Student: The target is a WYL domain-containing protein from Carnobacterium divergens: MQKQTKLGTDFEVEIKEQAKDLFYKENYPSMKLIETDKIIIKGSYQQHEEPFIANYLLRYGETILAIRPPALKKIVENRINELAKYYQNIQ
The starting nanobody is: EVQLVESGGGLVQPGGSLRLSCAASGGTFGYNIFGWFRQAPGKEREFVAAISTNTGITAYADSVKGRFTISADNSKNTAYLQMNSLKPEDTAVYYCAKGEIGKYYDWGQGTLVTVSS

Backbone model:
């Protein structure tokens, strides 16, 4: 562990080629798109921003191939589960 | 450059209510998050609440959840913090901040809230 700790969490999200337009349509200063043999959104978020980053990632749907770190993947999974429960109870 | 002006602070009895306002003017319009932070004497600044103005999604510190409500009026570029059921431990200088996922770029000067009998 380094002596100085960042205020936020760095993340990476691997996406399919067709999702590049989603990133270009809406992204934030803390994010950038890296294109190598994979297409990666790299960025950061602060601790209280979990609902915001989770909502942002939901718009990518099934074009997401990987989410790092595992903690962020869990946050997104939890949001999906919450939405599923909500929809199970609407009329 | 964005300027943030907080208002609405004051002295209130325990159990009372206050509504803070944060009006943003000038600068760029690309930042969608208003945040409220607070700092009591001798303590580190702590997160209170935040709202994403383009989605309406909110976040709260556990210590204020259920008692405080953040909202925004996009036509006025203003955020509000409704503080109900106030406790002495809510006493602090409250700071408004504006930014985007990852960082707050602009901060207000603060407004004092004192909760005391």
């Amino acid at each position: 562990m380094q002596k100085q700790t960042k205020l936020g969490t760095d993340f990476e999200v691997e996406i399919k080629e067709q999702a590049k337009d989603l990133f270009y349509k809406e992204n934030y200063p803390s994010m950038k798109l890296i294109e190598t043999d994979k297409i990666i959104i790299k960025g950061s978020y602060q601790q209280h921003e979990e609902p915001f980053i989770a909502n942002y990632l939901l718009r990518y749907g099934e074009t997401i191939l990987a989410i790092r770190p595992p903690a962020l993947k869990k946050i997104v999974e939890n949001r999906i589960n919450e939405l599923a429960k909500y929809y199970q109870n609407i009329q | 450059e964005v300027q943030l002006v907080e208002s609405g602070g004051g002295l209130v009895q325990p159990g009372g209510s206050l509504r803070l306002s944060c009006a943003a003017s000038g600068g760029t319009f690309g930042y969608n998050i208003f945040g409220w932070f607070r700092q009591a004497p001798g303590k580190e600044r702590e997160f209170v609440a935040a709202i994403s103005t383009n989605t309406g999604i909110t976040a709260y510190a556990d210590s204020v959840k259920g008692r405080f409500t953040i909202s925004a009026d996009n036509s006025k570029n203003t955020a509000y913090l409704q503080m109900n059921s106030l406790k002495p431990e809510d006493t602090a200088v409250y700071y408004c901040a504006k930014g985007e996922i990852g960082k707050y770029y602009d901060w207000g000067q603060g407004t004092l809230v004192t909760v005391s009998s």
How does it sit, numbering each chain sequentially?

Tutor: Its Ile33, Ala50, Ser52 and Ile57 gather around Phe52 on a target helix, while its CDR3 loop reaches target Tyr28, Ser30, His48 and Glu49. Every structure and outcome here is computed, without experimental confirmation.

Student: The first step puts phenylalanine in place of binder Ile57, which lies against target Pro51, Phe52 and Asn55, and arginine in place of the peripheral Lys103. Does predicted binding rise?

Tutor: It doesn't; it falls. Binder Phe57 loses target Pro51, and the arginine only grazes the surface. Lost packing may matter, but neither mutation is isolated.

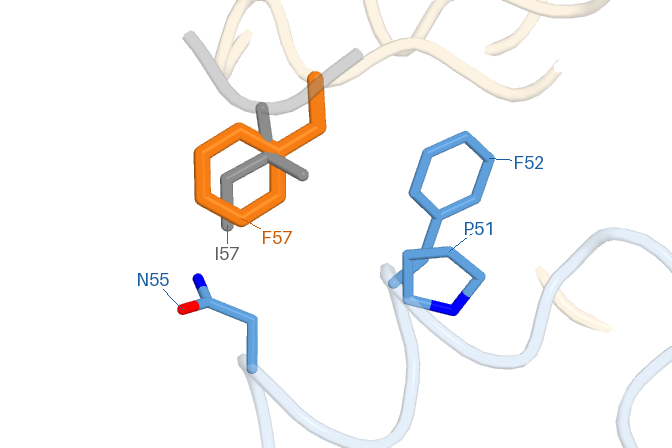
Phenylalanine (orange) in place of binder Ile57 (gray), with target Pro51, Phe52 and Asn55 (blue). Only one of the repeated predictions is pictured each time, with dashes for its possible hydrogen bonds; a bond that most other predictions lack is treated as absent in the text.

Student: Next, asparagine and glycine replace binder Ile33 and Ser52, both against target Phe52, and threonine replaces Gly102, whose backbone hydrogen-bonds to target Glu49. Tighter or looser?

Tutor: Much looser, as predicted, with no reliable placement. Possibly the packing suffers, or CDR3 needs glycine's small size and flexibility.

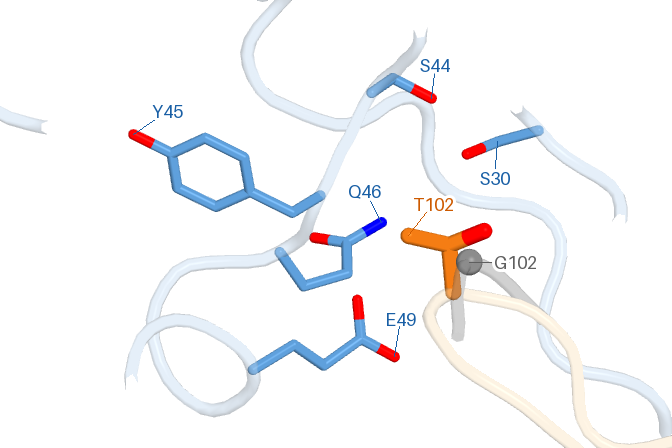
Threonine in place of binder Gly102, with target Ser44 and Glu49.

Student: Binder Tyr104 touches target Gln46 and hydrogen-bonds to His48. Is binding worse with asparagine there, plus valine and aspartate in place of the lightly engaged Ile51 and Tyr105?

Tutor: Yes, it is predicted to be far worse, and the pose is uncertain. Removing neighbouring aromatic rings may undermine CDR3.

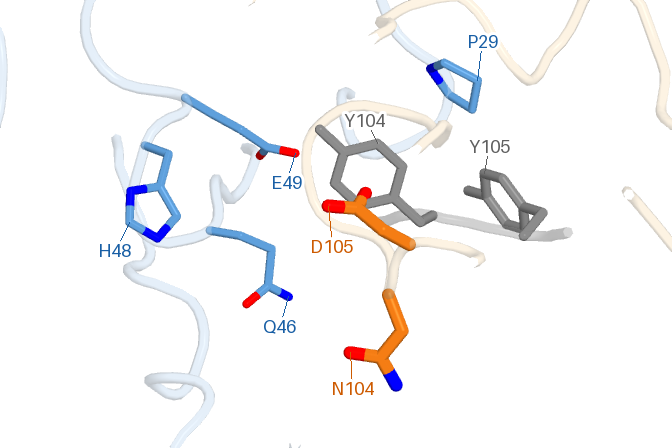
Asparagine and aspartate in place of binder Tyr104 and Tyr105, with target His48.

Student: Would threonine, arginine and valine in place of binder Ile33, Thr55 and Ile57 hurt the grip? Both isoleucines meet target Phe52, and the old threonine skims target Asn55.

Tutor: Yes, modelled binding weakens greatly. Binder Arg55 forms a salt bridge with target Glu26 but approaches target Arg59, which may repel it. Binder Val57 keeps its partners, while Thr33 nearly loses target Phe52, another plausible cost.

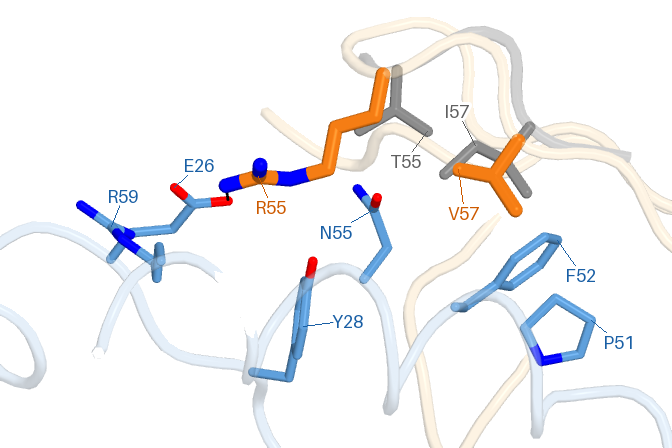
Valine and arginine in place of binder Ile57 and Thr55, with target Glu26, Phe52 and Arg59.

Student: Alanine, valine and glutamate in place of binder Ile51, Ala59 and Tyr105, all marginal contacts: good or bad for binding?

Tutor: Bad; predicted affinity drops sharply. Binder Val59 settles against target His48, Pro51 and Phe52, but binder Ile57 loses that proline and Glu105 finds no steady partner. Shrinking Ile51 might also unsettle CDR2.

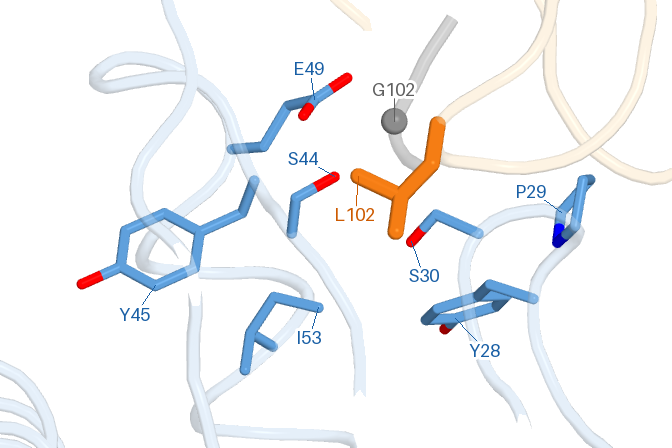
Leucine in place of binder Gly102, with target Tyr45 and Glu49.

Student: Before that result is set aside, the step preceding it needs telling too, also made on the starting design. Proline replaces binder Ser52 beside target Phe52, serine replaces Asn54 near target Tyr28, and leucine replaces Gly102, the partner of target Glu49. Is that good for binding?

Tutor: No, predicted binding drops steeply, without a trustworthy pose. Again a side chain at binder position 102 may not fit, though proline could also distort CDR2. Like the Val59 variant, it is not carried forward.

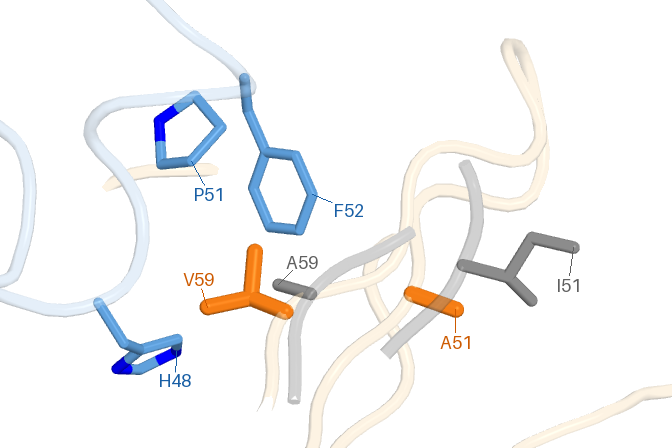
Valine and alanine in place of binder Ala59 and Ile51, with target His48, Pro51 and Phe52.

Student: Phenylalanine replaces binder Ile57 again, now with aspartate in place of Glu100, which touches target Tyr28 and Pro29, and leucine in place of Ile101, which touches target Tyr28, Tyr45 and Phe52. Tighter or looser?

Tutor: Tighter in the prediction, making this the current lead. The shorter Asp100 hydrogen-bonds to target Ser30's side chain and backbone, and the leucine trades target Phe52 for Glu49 and Ile53. A better CDR3 fit is plausible, though the credit can't be divided.

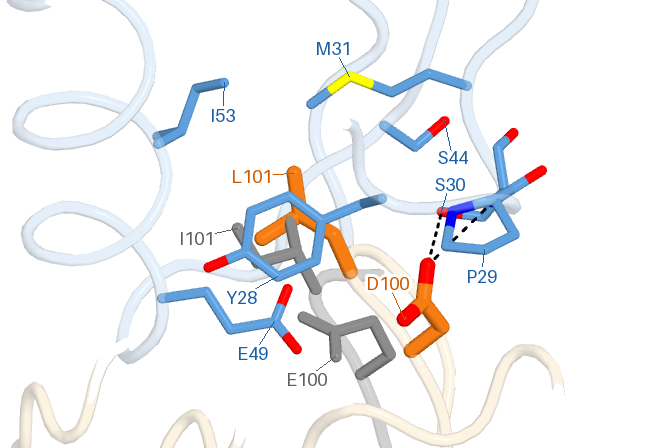
Leucine and aspartate in place of binder Ile101 and Glu100, with target Ser30 and Ile53.

Student: Is binding worse with asparagine, arginine and alanine in place of binder Ser52, Lys103 and Tyr104? The serine bonds to target Tyr28, the lysine brushes Gln46, and the tyrosine holds His48.

Tutor: No, it is predicted to be better, and all three stay. Binder Asn52 keeps the bond, while Arg103 lies against target Pro29 and Ser30 and bonds through its backbone to Gln46. Binder Phe37 now meets target His48. These gains apparently outweigh losing the tyrosine and binder Asp100's hydrogen bonds.

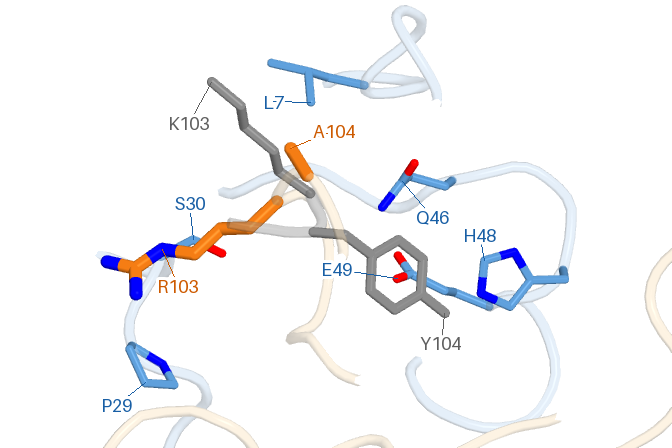
Arginine and alanine in place of binder Lys103 and Tyr104, with target Ser30, Gln46 and His48.

Student: Would serine in place of that Arg103 hurt, alongside threonine for binder Gly30, near target Pro29, and aspartate for binder Ala59, against target Pro51 and Phe52?

Tutor: Yes, expected binding weakens. Serine keeps the backbone bond but loses arginine's packing, and the aspartate sets a charge against nonpolar rings. Either could be costly.

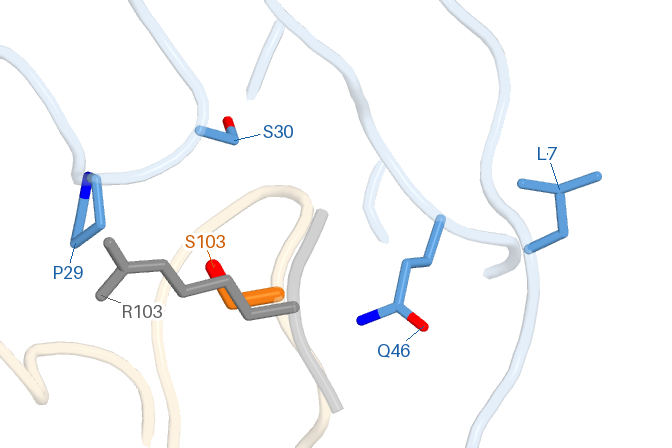
Serine in place of binder Arg103, with target Pro29, Ser30 and Gln46.

Student: Serine in place of binder Phe29, which has no steady contact, and proline in place of Asn32, against target Tyr28: good or bad?

Tutor: Good; predicted affinity rises, and this becomes the current lead. Binder Pro32 covers target Tyr28 and Pro29, and binder Asp100 regains its bond to target Ser30's backbone. Proline may stiffen CDR1 helpfully, though serine could contribute indirectly.

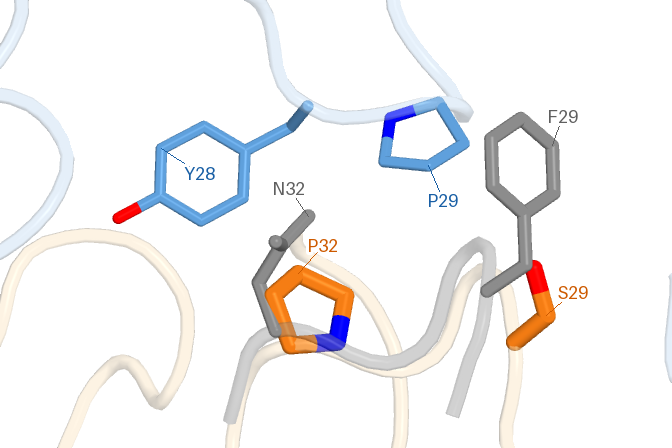
Proline and serine in place of binder Asn32 and Phe29, with target Tyr28 and Pro29.

Student: Does binding rise with serine in place of that Asp100 and proline in place of binder Tyr105, which now hydrogen-bonds to target His48 and Glu49?

Tutor: It doesn't; computed binding falls a long way. The pose shifts, and both positions lose their hydrogen bonds, which probably help anchor CDR3.

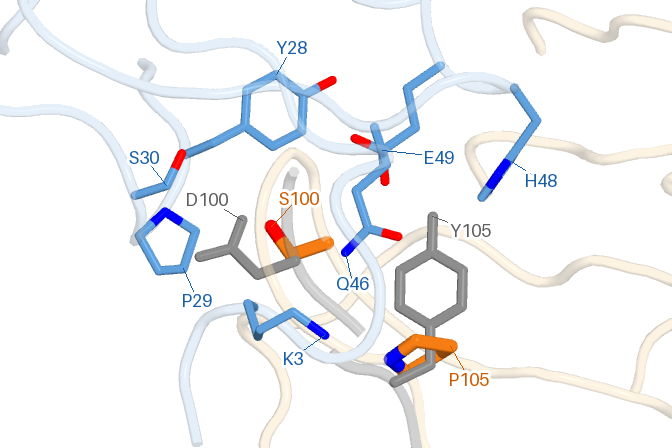
Serine and proline in place of binder Asp100 and Tyr105, with target Ser30, His48 and Glu49.

Student: Tighter or looser with glutamine in place of binder Asn52, bonded to target Tyr28, and methionine in place of binder Phe57, on the target helix?

Tutor: Far looser, by prediction. Both keep their partners, so their own contacts don't explain it. Binder Pro32 and Ile33 lose target Pro29 and Tyr28 respectively, suggesting a disturbed fit nearby.

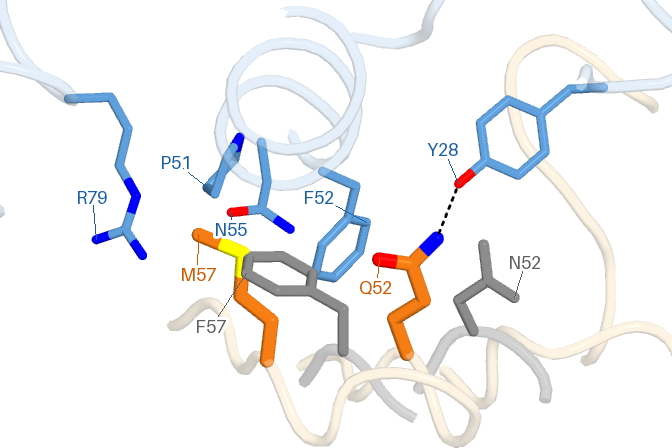
Methionine and glutamine in place of binder Phe57 and Asn52, with target Tyr28 and Phe52.

Student: Glutamate replaces binder Ile33, now against target Tyr28 and Glu49; lysine replaces Thr55, near target Glu26; and phenylalanine replaces Tyr105, bonded to target His48 and Glu49. Is binding worse?

Tutor: Yes, far worse as modelled, with no dependable pose. Target Glu49 may repel the glutamate, and phenylalanine lacks tyrosine's hydrogen-bonding hydroxyl.

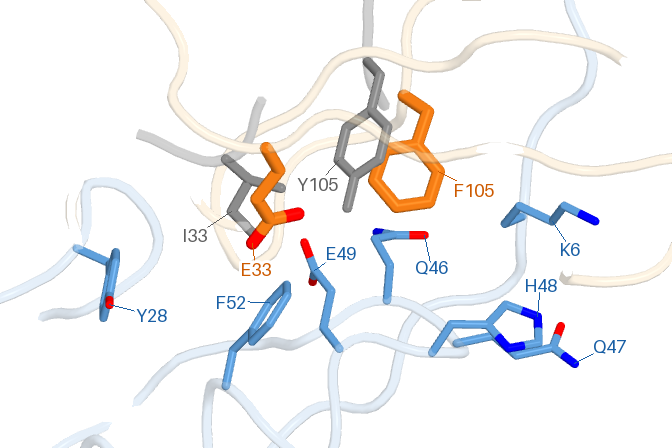
Phenylalanine and glutamate in place of binder Tyr105 and Ile33, with target His48 and Glu49.

Student: Would aspartate, methionine and leucine in place of binder Ile33, Leu101 and Arg103 hurt? The first two touch target Tyr28 and Glu49; the arginine now hydrogen-bonds to target Ser44.

Tutor: Yes, the predicted grip weakens greatly. Methionine adds target Phe52, but aspartate has no stable contact and leucine cannot make arginine's side-chain bond. Those losses probably dominate.

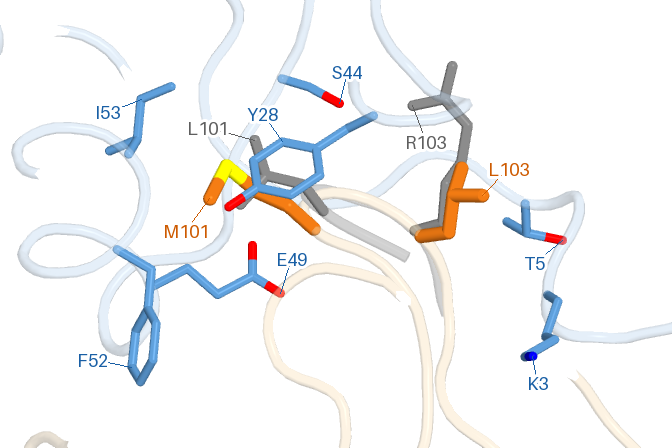
Methionine and leucine in place of binder Leu101 and Arg103, with target Ser44 and Phe52.

Student: Isoleucine returns in place of binder Phe57 and Leu101, both against the target helix, and glutamine replaces Arg103, the partner of target Ser44. Good or bad?

Tutor: Bad; predicted binding drops heavily. The isoleucines keep those positions' partners, but glutamine loses target Gln4, Lys6, Ser30 and Ser44, and CDR1 slips off target Tyr28. Both losses may contribute.

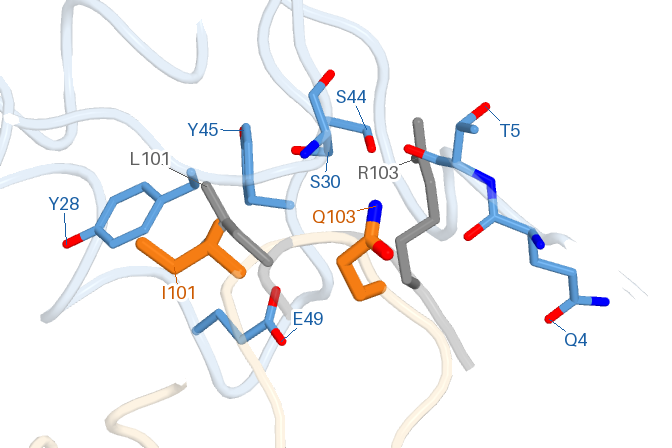
Isoleucine and glutamine in place of binder Leu101 and Arg103, with target Tyr28 and Ser44.

Student: Does binding rise with isoleucine, asparagine and histidine in place of binder Ala50, Asp100 and Arg103, which meet target Phe52, Ser30 and Ser44 respectively?

Tutor: It doesn't; it is predicted to fall sharply, leaving the placement unclear. Isoleucine may crowd target Phe52, and histidine lacks arginine's reach.

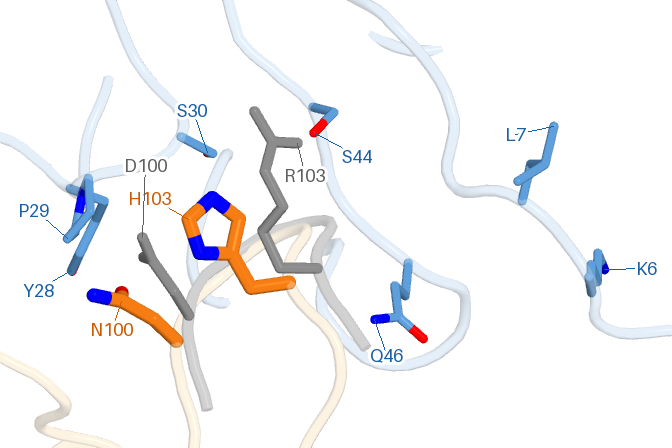
Histidine and asparagine in place of binder Arg103 and Asp100, with target Ser30 and Ser44.

Student: Which design is best overall?

Tutor: The one carrying Ser29, Pro32, Asn52, Phe57, Asp100, Leu101, Arg103 and Ala104, predicted to bind far better than the start: EVQLVESGGGLVQPGGSLRLSCAASGGTSGYPIFGWFRQAPGKEREFVAAINTNTGFTAYADSVKGRFTISADNSKNTAYLQMNSLKPEDTAVYYCAKGDLGRAYDWGQGTLVTVSS

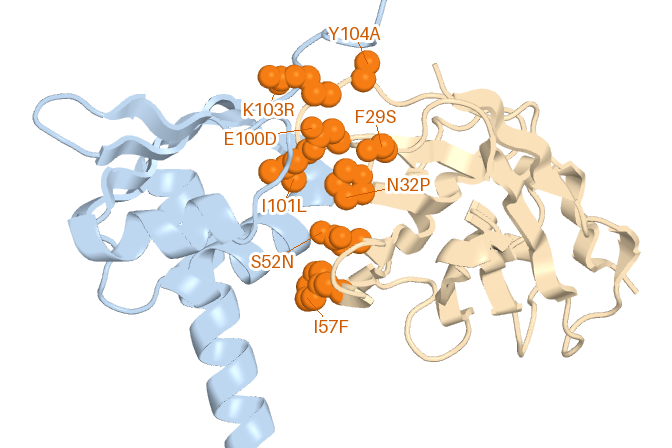
The final complex, with the target pale blue, the binder pale orange and changed side chains as orange spheres.

Student: What does this target want from a binder?

Tutor: The predictions favor nonpolar packing around target Pro51 and Phe52, from binder Phe57 and small alanines at 50 and 59. Target Tyr28 suits packing from binder Pro32 and Ile33, plus a hydrogen bond from Asn52.

In CDR3, they favor a short Asp100 at target Ser30, a hydrophobic Leu101, glycine at 102 for close backbone bonding, a long Arg103 reaching target Ser44, and Tyr105 bonding to target His48 and Glu49. They disfavor polar replacements at binder position 33, side chains at 102, and losing Arg103 or Tyr105, although each preference is inferred from mutations made together.